# Side-chain changes in a minibinder against an Avibacterium PRD protein

The target is a PRD domain-containing protein from Avibacterium.

Target sequence: MRLQQQLTFLLQRKLIDEEIVQWMLHIRDHLHTQWHADVESPQVFMLFNHFAMALGRIKRGYAAHPLAQEILAEMQSAVVFPQVFQRHIELMQLIPLAIPDSEQTHFMANIYALSLSQPQILD

Starting binder sequence: SRRRRRRRRRRQEKRLVESLWEQAKADFDEIARSVIRRARRAAGGDDDDDDDDDDDDDDDDEEEVLKMLALFFRVMQQAFLELLDAVDNLD

In silico complex, binder last:
């Protein structure tokens, strides 16, 4: 499924706004051109869905609870975590909204999970 | 210890993937609720006694919306199953 179709649906449901749509399109371009991700894969669809929904929540004044502390600690202990964290920071620079720490744990988890199926994103 | 370290990593990554799936399902539930609320409004509202609104000029929109909702779930479920498979095949 293409990102524009995905975002149009979320926009029509009023779960995100046009500003979030534009941020997500920039994120897609970054994943494609800089990370060499297959941006039409199911894994990227799941990542995009979470990011868009999270940004919508944050604009409405809510944040998901953080990733469970044990799971976060295990992810942070992974050999590849520095590369995951660097990718996370790249995406934060594309989003001009302050992202609560709790939501950032899920963003990093989604990037780590994507790397399990598309390890080239960490090269 | 190499085999033991690989099994431990695999279990840790499986827990992470399962946690992501729980969050993905929570996001999907929010999307589904947005569809249900609009469908009930378009159909004439509450579960009352007289309101079988079958003129439903919304059928095309409702059918398209329900197809899209199903597609969201199928793609996310596919992503989850492929991540579980990737965890089992990590070297």
């Amino acid at each position: 499924m293409r990102l524009q179709q995905q975002l149009t649906f979320l926009l029509q449901r009023k779960l995100i706004d046009e500003e979030i749509v534009q941020w997500m399109l920039h994120i897609r371009d970054h994943l494609h051109t800089q990370w060499h991700a297959d941006v039409e894969s199911p894994q990227v669809f799941m990542l995009f869905n979470h990011f868009a929904m999270a940004l919508g929540r944050i604009k409405r004044g809510y944040a998901a609870h953080p990733l469970a502390q044990e799971i976060l600690a295990e992810m942070q202990s992974a050999v590849v975590f520095p590369q995951v964290f660097q990718r996370h920071i790249e995406l934060m620079q594309l989003i001009p909204l302050a992202i609560p720490d709790s939501e950032q744990t899920h963003f990093m988890a989604n990037i780590y999970a994507l790397s399990l199926s598309q390890p080239q994103i960490l090269d | 210890s190499r085999r033991r370290r690989r099994r431990r990593r695999r279990r840790q990554e499986k827990r992470l993937v399962e946690s992501l799936w729980e969050q993905a399902k929570a996001d999907f539930d929010e999307i589904a609720r947005s569809v249900i609320r609009r469908a009930r409004r378009a159909a004439g509202g509450d579960d009352d006694d007289d309101d079988d609104d079958d003129d439903d000029d919304d059928d095309d929109d409702e059918e398209e919306v329900l197809k899209m909702l199903a597609l969201f779930f199928r793609v996310m479920q596919q992503a989850f199953l492929e991540l579980l498979d990737a965890v089992d095949n990590l070297d």

All structures and binding effects described here are computed rather than measured.

## Helix 1 of the binder

Design 1, Q23V+F80H, outperforms the starting binder in silico. Valine lies against target H50 as glutamine did, and may suit the face of that ring better as a compact nonpolar group. Binder position 80 has no lasting target contact with either side chain. Elsewhere, binder L20 gains target M46 while binder E13 loses target L116. Neither change can be credited separately, and both carry forward in the template, the best design so far.

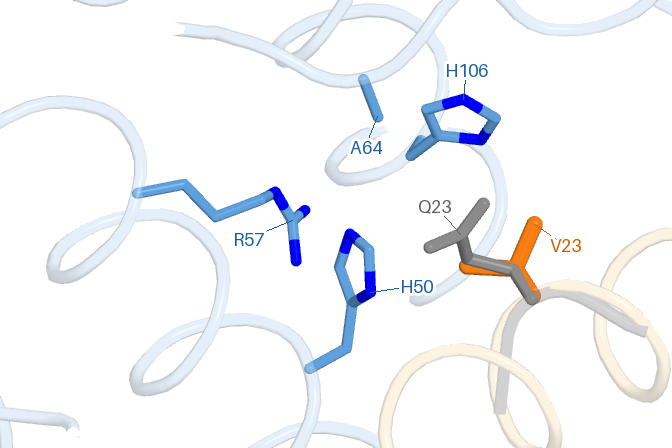
Q23V near target H50, R57 and H106, with the old side chain in gray, the new one in orange and target residues in blue. Dashes in these pictures mark polar contacts in a single prediction; the text counts only contacts that most of the models share.

With Q12H+L20Y, design 2 has reduced predicted binding. Histidine keeps position 12 against target E74. Binder L20 packs on target M46, A109 and N110, whereas tyrosine leaves A109, reaches A113 and hydrogen-bonds to Q43 and N110. The new bonds may not repay the cost of fitting a large polar ring there, although Q12H could also contribute. The template is unchanged.

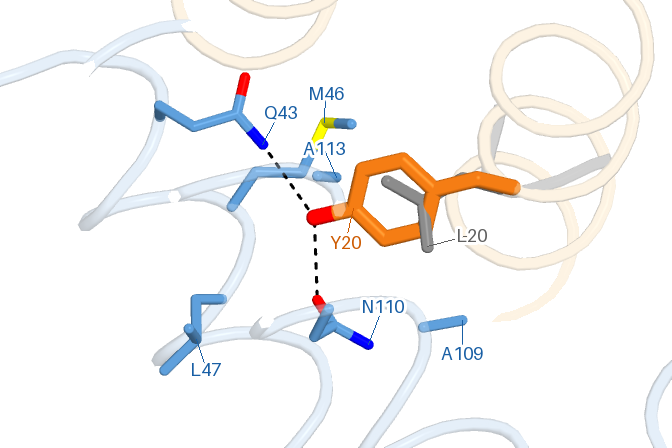
L20Y among target Q43, M46, A109, N110 and A113.

Design 3 combines L16V+V23R+L83M and underperforms the template in silico. Binder V16 still touches target I71, M75 and Y112, and M83 still touches target Q43 and A113, but binder E13 loses its hydrogen bond to target Y112. Arginine at 23 extends to target H106 and brings a positive charge close to target R57. Repulsion is a plausible, though unisolated, reason for the decline.

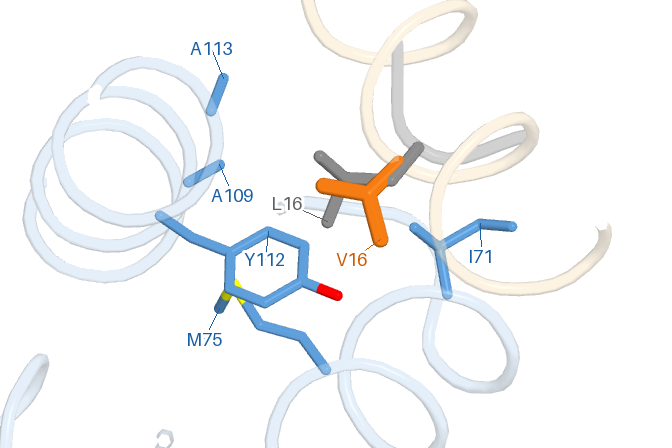
L16V beside target I71, M75 and Y112.

## Hydrophobic contacts on both helices

For design 4, I31P+L83F, the predicted effect is strongly negative, and no reliable complex emerges. In the template, binder I31 packs against target L10, L15 and M53, and binder L83 against target Q43 and A113. Proline lacks the backbone NH needed within a helix, so it may distort helix 1 as well as give up hydrophobic contact. The larger ring at 83 cannot be judged from this pair.

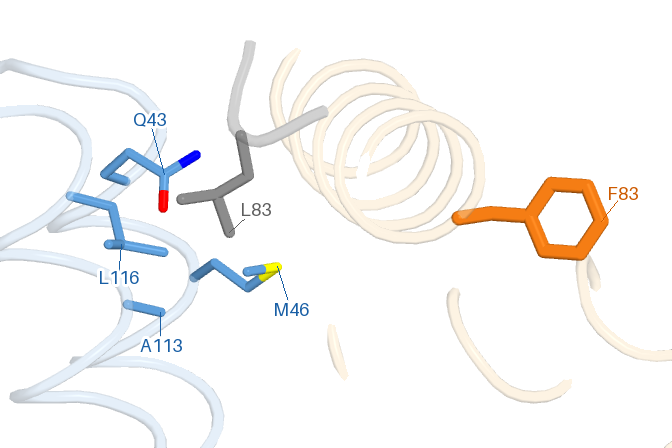
L83F overlaid on the template's pose, near target Q43, M46, A113 and L116.

Computed binding also falls sharply in design 5, L16M+F72L. Methionine at 16 retains the leucine's partners and adds target A109, while binder E13 stops packing on target Y112. On helix 2, F72 spans target M1, Q6, F9, L10, F45 and N49, but leucine reaches only F45. A short, branched side chain may fit this broad site poorly, though the two changes are not separated.

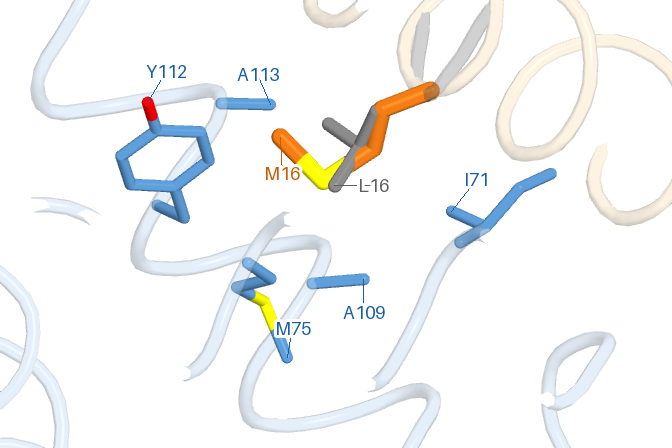
L16M with target I71, M75, A109 and Y112.

Design 6, L16V+V65A, leaves predicted binding essentially unchanged, and the template stays. Valine at 16 keeps target I71 and Y112 but loses M75, and alanine at 65 still touches target F9. Binder E13 trades target Y112 for L116, while binder S19 picks up target I71. Both positions appear to accept smaller residues, which makes L16V a less likely cause of the decline in design 3.

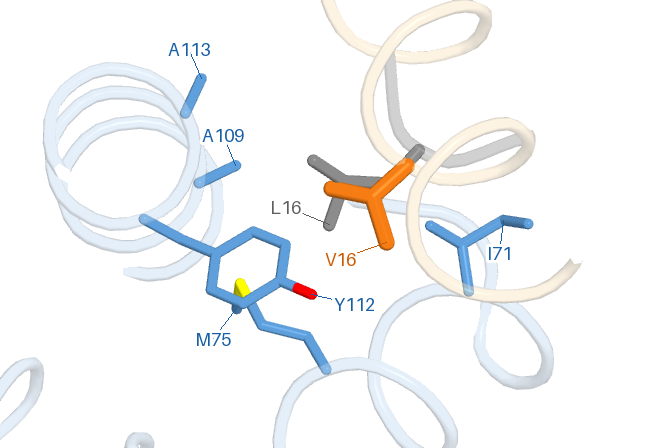
L16V near target I71, M75, Y112 and A113.

## The polar center and helix 2

D27E+M68W, design 7, underperforms the template by a wide margin in silico and yields no dependable pose. In the template, binder D27 hydrogen-bonds to target H50, packs on M53 and forms a salt bridge with R57. Glutamate preserves the charge but may carry it too far for that arrangement. Tryptophan could equally be too bulky where binder M68 meets target M1, Q5 and F9.

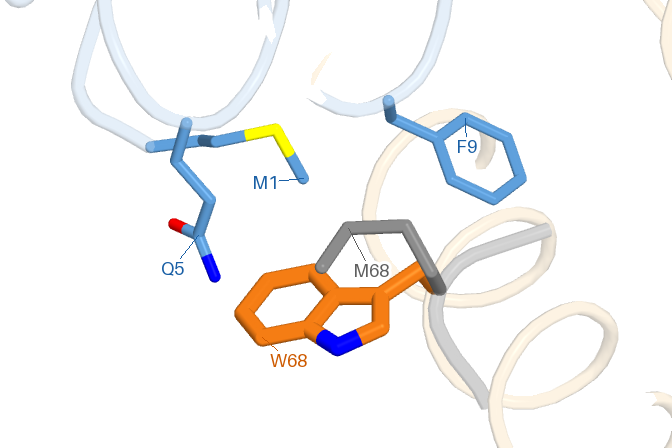
M68W overlaid on the template's pose, with target M1, Q5 and F9.

In design 8, V23A+D27A+E82D, predicted binding is greatly reduced, again without a trustworthy complex. Alanine at 27 can form neither the side-chain hydrogen bond nor the salt bridge, and alanine at 23 offers target H50 less surface. Binder E82 only grazes target P42 and Q43 in the template. Weakened contact around target H50 and R57 is therefore a reasonable inference, although D27A is not tested alone.

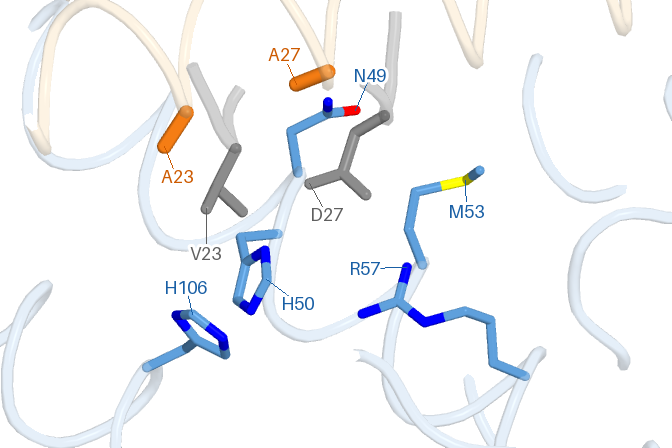
D27A and V23A overlaid on the template's pose, near target H50, M53 and R57.

Design 9 carries M68E+Q78L+A79H, and computed binding goes down steeply. Glutamate at 68 keeps only target F9, and leucine at 78 loses the glutamine's contact with target P42. Histidine at 79 still packs on target P42 and M46, and hydrogen-bonds to the P42 backbone, whereas alanine had a backbone hydrogen bond to target Q43. Binder D27 also loses its bond to target H50. Crowding at 79 or a charge beside the F9 ring could be responsible.

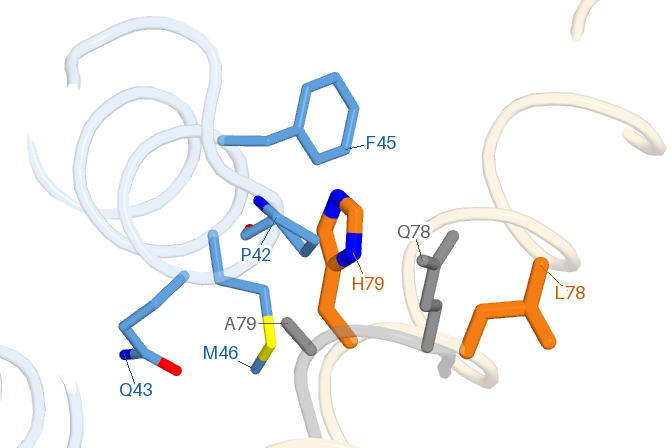
A79H and Q78L beside target P42, Q43, F45 and M46.

Predicted binding improves in design 10, Q12R+V75T+D91P, which becomes the new template. Arginine at 12 lies against target E74, as glutamine did, and its charge may complement that acid, although no salt bridge appears. Threonine, similar in shape to valine, keeps position 75 on target P42 and F45. Position 91 has no persistent target contact before or after. With the same partners throughout, the contacts do not explain the gain.

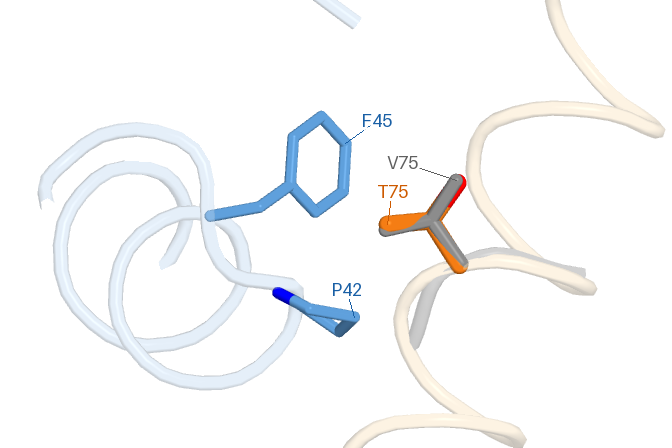
V75T against target P42 and F45.

## The target's C-terminal region and neighboring sites

The predicted effect of design 11, L20V+D49E+L83M, is neutral. Valine at 20 keeps target A109 and gains A113 but gives up M46 and N110. Methionine at 83 adds target M46 to the leucine's contacts, perhaps offsetting that loss. Binder position 49 lies in a loop and stays clear of the target. The changes are not carried forward.

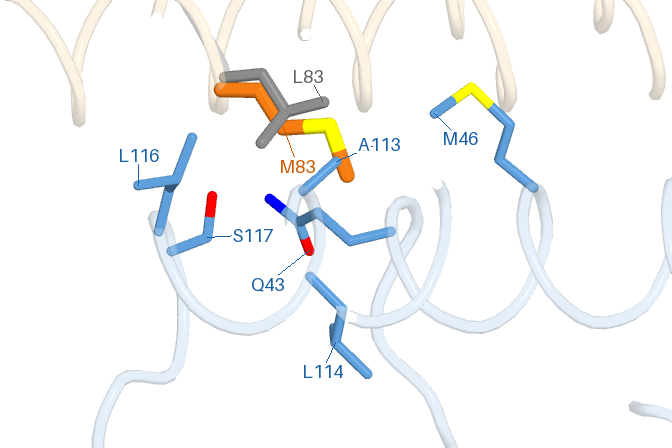
L83M near target Q43, M46, A113 and L116.

Design 12, E13K+L69K, performs on a par with the template in silico. Lysine at 13 retains target L116 but loses both the packing and the hydrogen bond with Y112, and binder R15 loses its salt bridge to target E74. Position 69 only brushes target F9 with either residue. As in design 6, the bond to target Y112 appears dispensable.

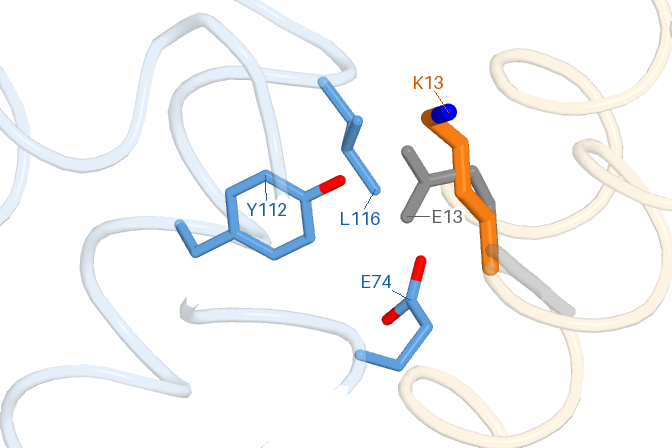
E13K with target E74, Y112 and L116.

Computed binding holds steady with V17I+L83M in design 13. Binder position 17 remains at the margin of target L116, so the extra carbon finds little to cover. Methionine at 83 keeps target Q43 and exchanges A113 for M46, apparently an even trade.

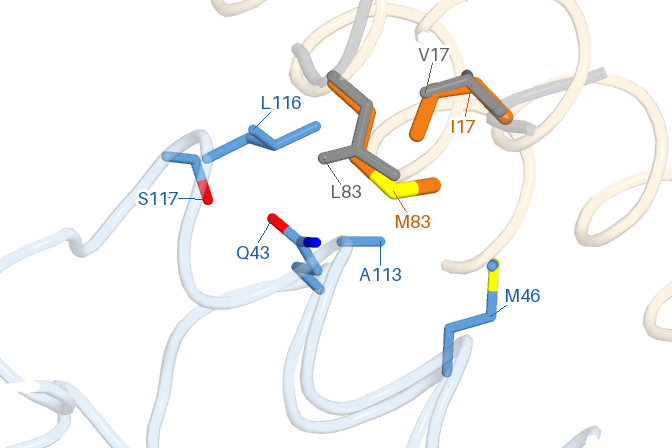
L83M and V17I near target Q43, M46, A113 and L116.

## Helix 2 and the rim of the interface

Design 14, A24S+V65A+F72M, shows no clear change in predicted binding. Serine at 24 still touches target M46, while alanine at 65 only skims target F9 and R13. Methionine at 72 holds target F9 and F45 but gives up the ring's other partners, and binder I31 gains F9. An aromatic residue thus seems unnecessary at 72, and lost contacts alone are unlikely to explain design 5. Flexible methionine may reach F9 where leucine does not.

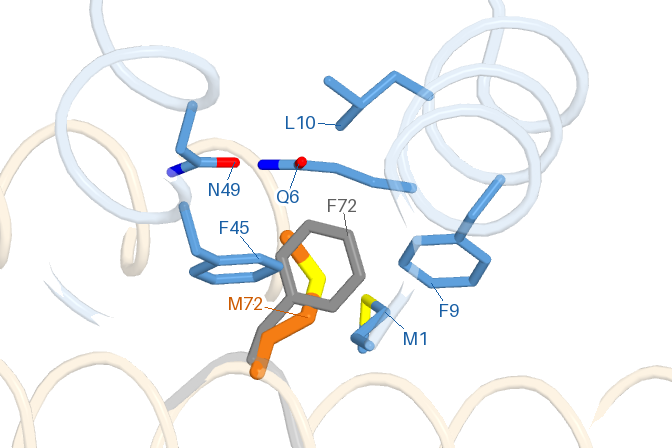
F72M among target M1, Q6, F9, L10, F45 and N49.

With S19A+L83F, design 15 matches the template in silico. Binder position 19 remains only loosely in touch with target L67 and I71. Phenylalanine at 83 extends beyond target Q43 and A113 to M46, L114 and S117, yet the wider contact brings no computed benefit. That the ring fits here points toward I31P as the likelier problem in design 4.

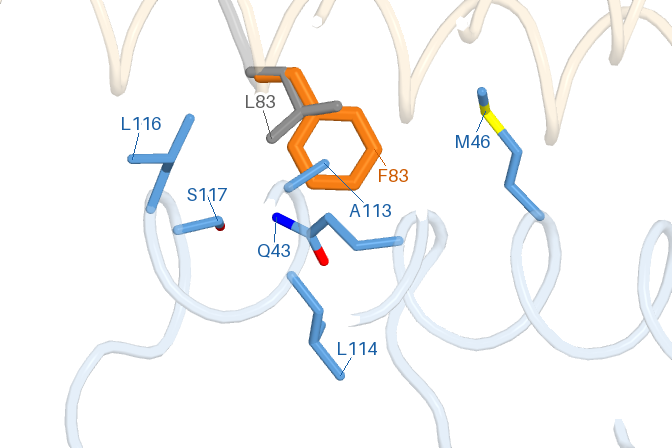
L83F with target Q43, M46, A113, L114 and S117.

For design 16, M76L+L83M, the predicted effect is negligible. Leucine at 76 keeps target F45, methionine at 83 keeps target Q43 and A113, and both add target M46. Binder W21 also reaches that methionine while binder L20 withdraws from it. Hydrophobic coverage of target M46 seems to be redistributed with little net result.

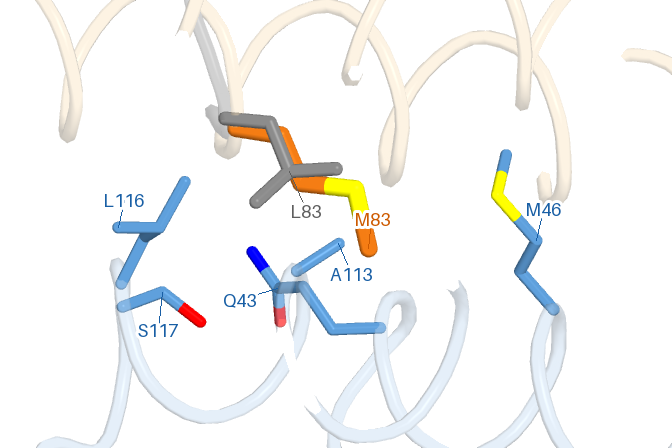
L83M beside target Q43, M46 and A113.

E30K+M68T+L83I, design 17, leaves computed binding about level. Lysine at 30 still packs on target M53, but replaces a salt bridge to target R60 with a like charge near R57. Isoleucine at 83 adds target L116. Threonine at 68 keeps only target F9, as glutamate did in design 9, so losing target M1 and Q5 probably does not account for that earlier drop. The salt bridge to R60 also appears expendable.

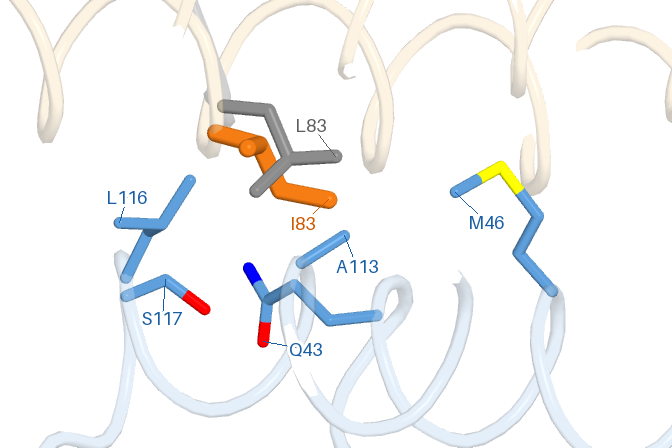
L83I near target Q43, A113 and L116.

Predicted binding is much the same in design 18, R12K+L71I, and the template is retained. Lysine preserves both the positive charge and the contact with target E74. Isoleucine at binder position 71 loses the leucine's contact with target M1, and binder M68 loses target Q5, suggesting that the target's extreme N terminus contributes little.

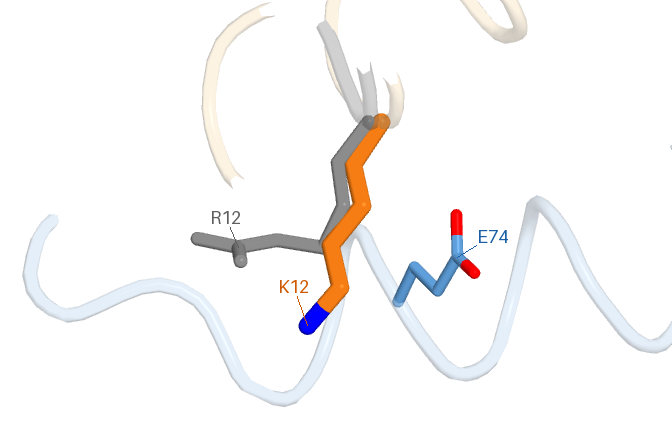
R12K beside target E74.

## The resulting complex

The best design overall is design 10, which carries Q12R+Q23V+V75T+F80H+D91P. It outperforms the starting binder in silico and has a confidently predicted interface.

Final binder sequence: SRRRRRRRRRRREKRLVESLWEVAKADFDEIARSVIRRARRAAGGDDDDDDDDDDDDDDDDEEEVLKMLALFFRTMQQAHLELLDAVDNLP

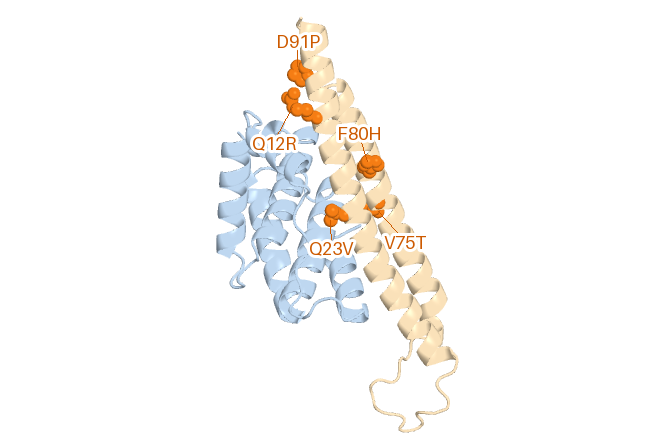
The whole final complex, with the target in pale blue, the binder in pale orange and side chains that differ from the start as orange spheres.

## What the target asks of a binder

The predictions favor a mostly hydrophobic two-helix face with a polar anchor, although every inference comes from combined changes. On helix 1, they favor D27 against target H50 and R57, a compact nonpolar residue such as valine at 23, and I31 against target L10, L15 and M53. Leucine or valine suits binder positions 16 and 20, and arginine or lysine suits 12, beside target E74.

On helix 2, the predictions favor phenylalanine or methionine at 72, bridging target F9 and F45, with threonine or valine at 75 and alanine at 79 against target P42. Position 76 accepts methionine or leucine, and 83 accepts varied hydrophobic residues with no computed gain from extra size. The polar bonds made by binder E13, R15 and E30 appear optional.

Changes to avoid, because they occur only in designs with lower predicted binding, include proline at 31, alanine or glutamate at 27, arginine at 23, tyrosine at 20, leucine at 72, tryptophan or glutamate at 68, and histidine at 79.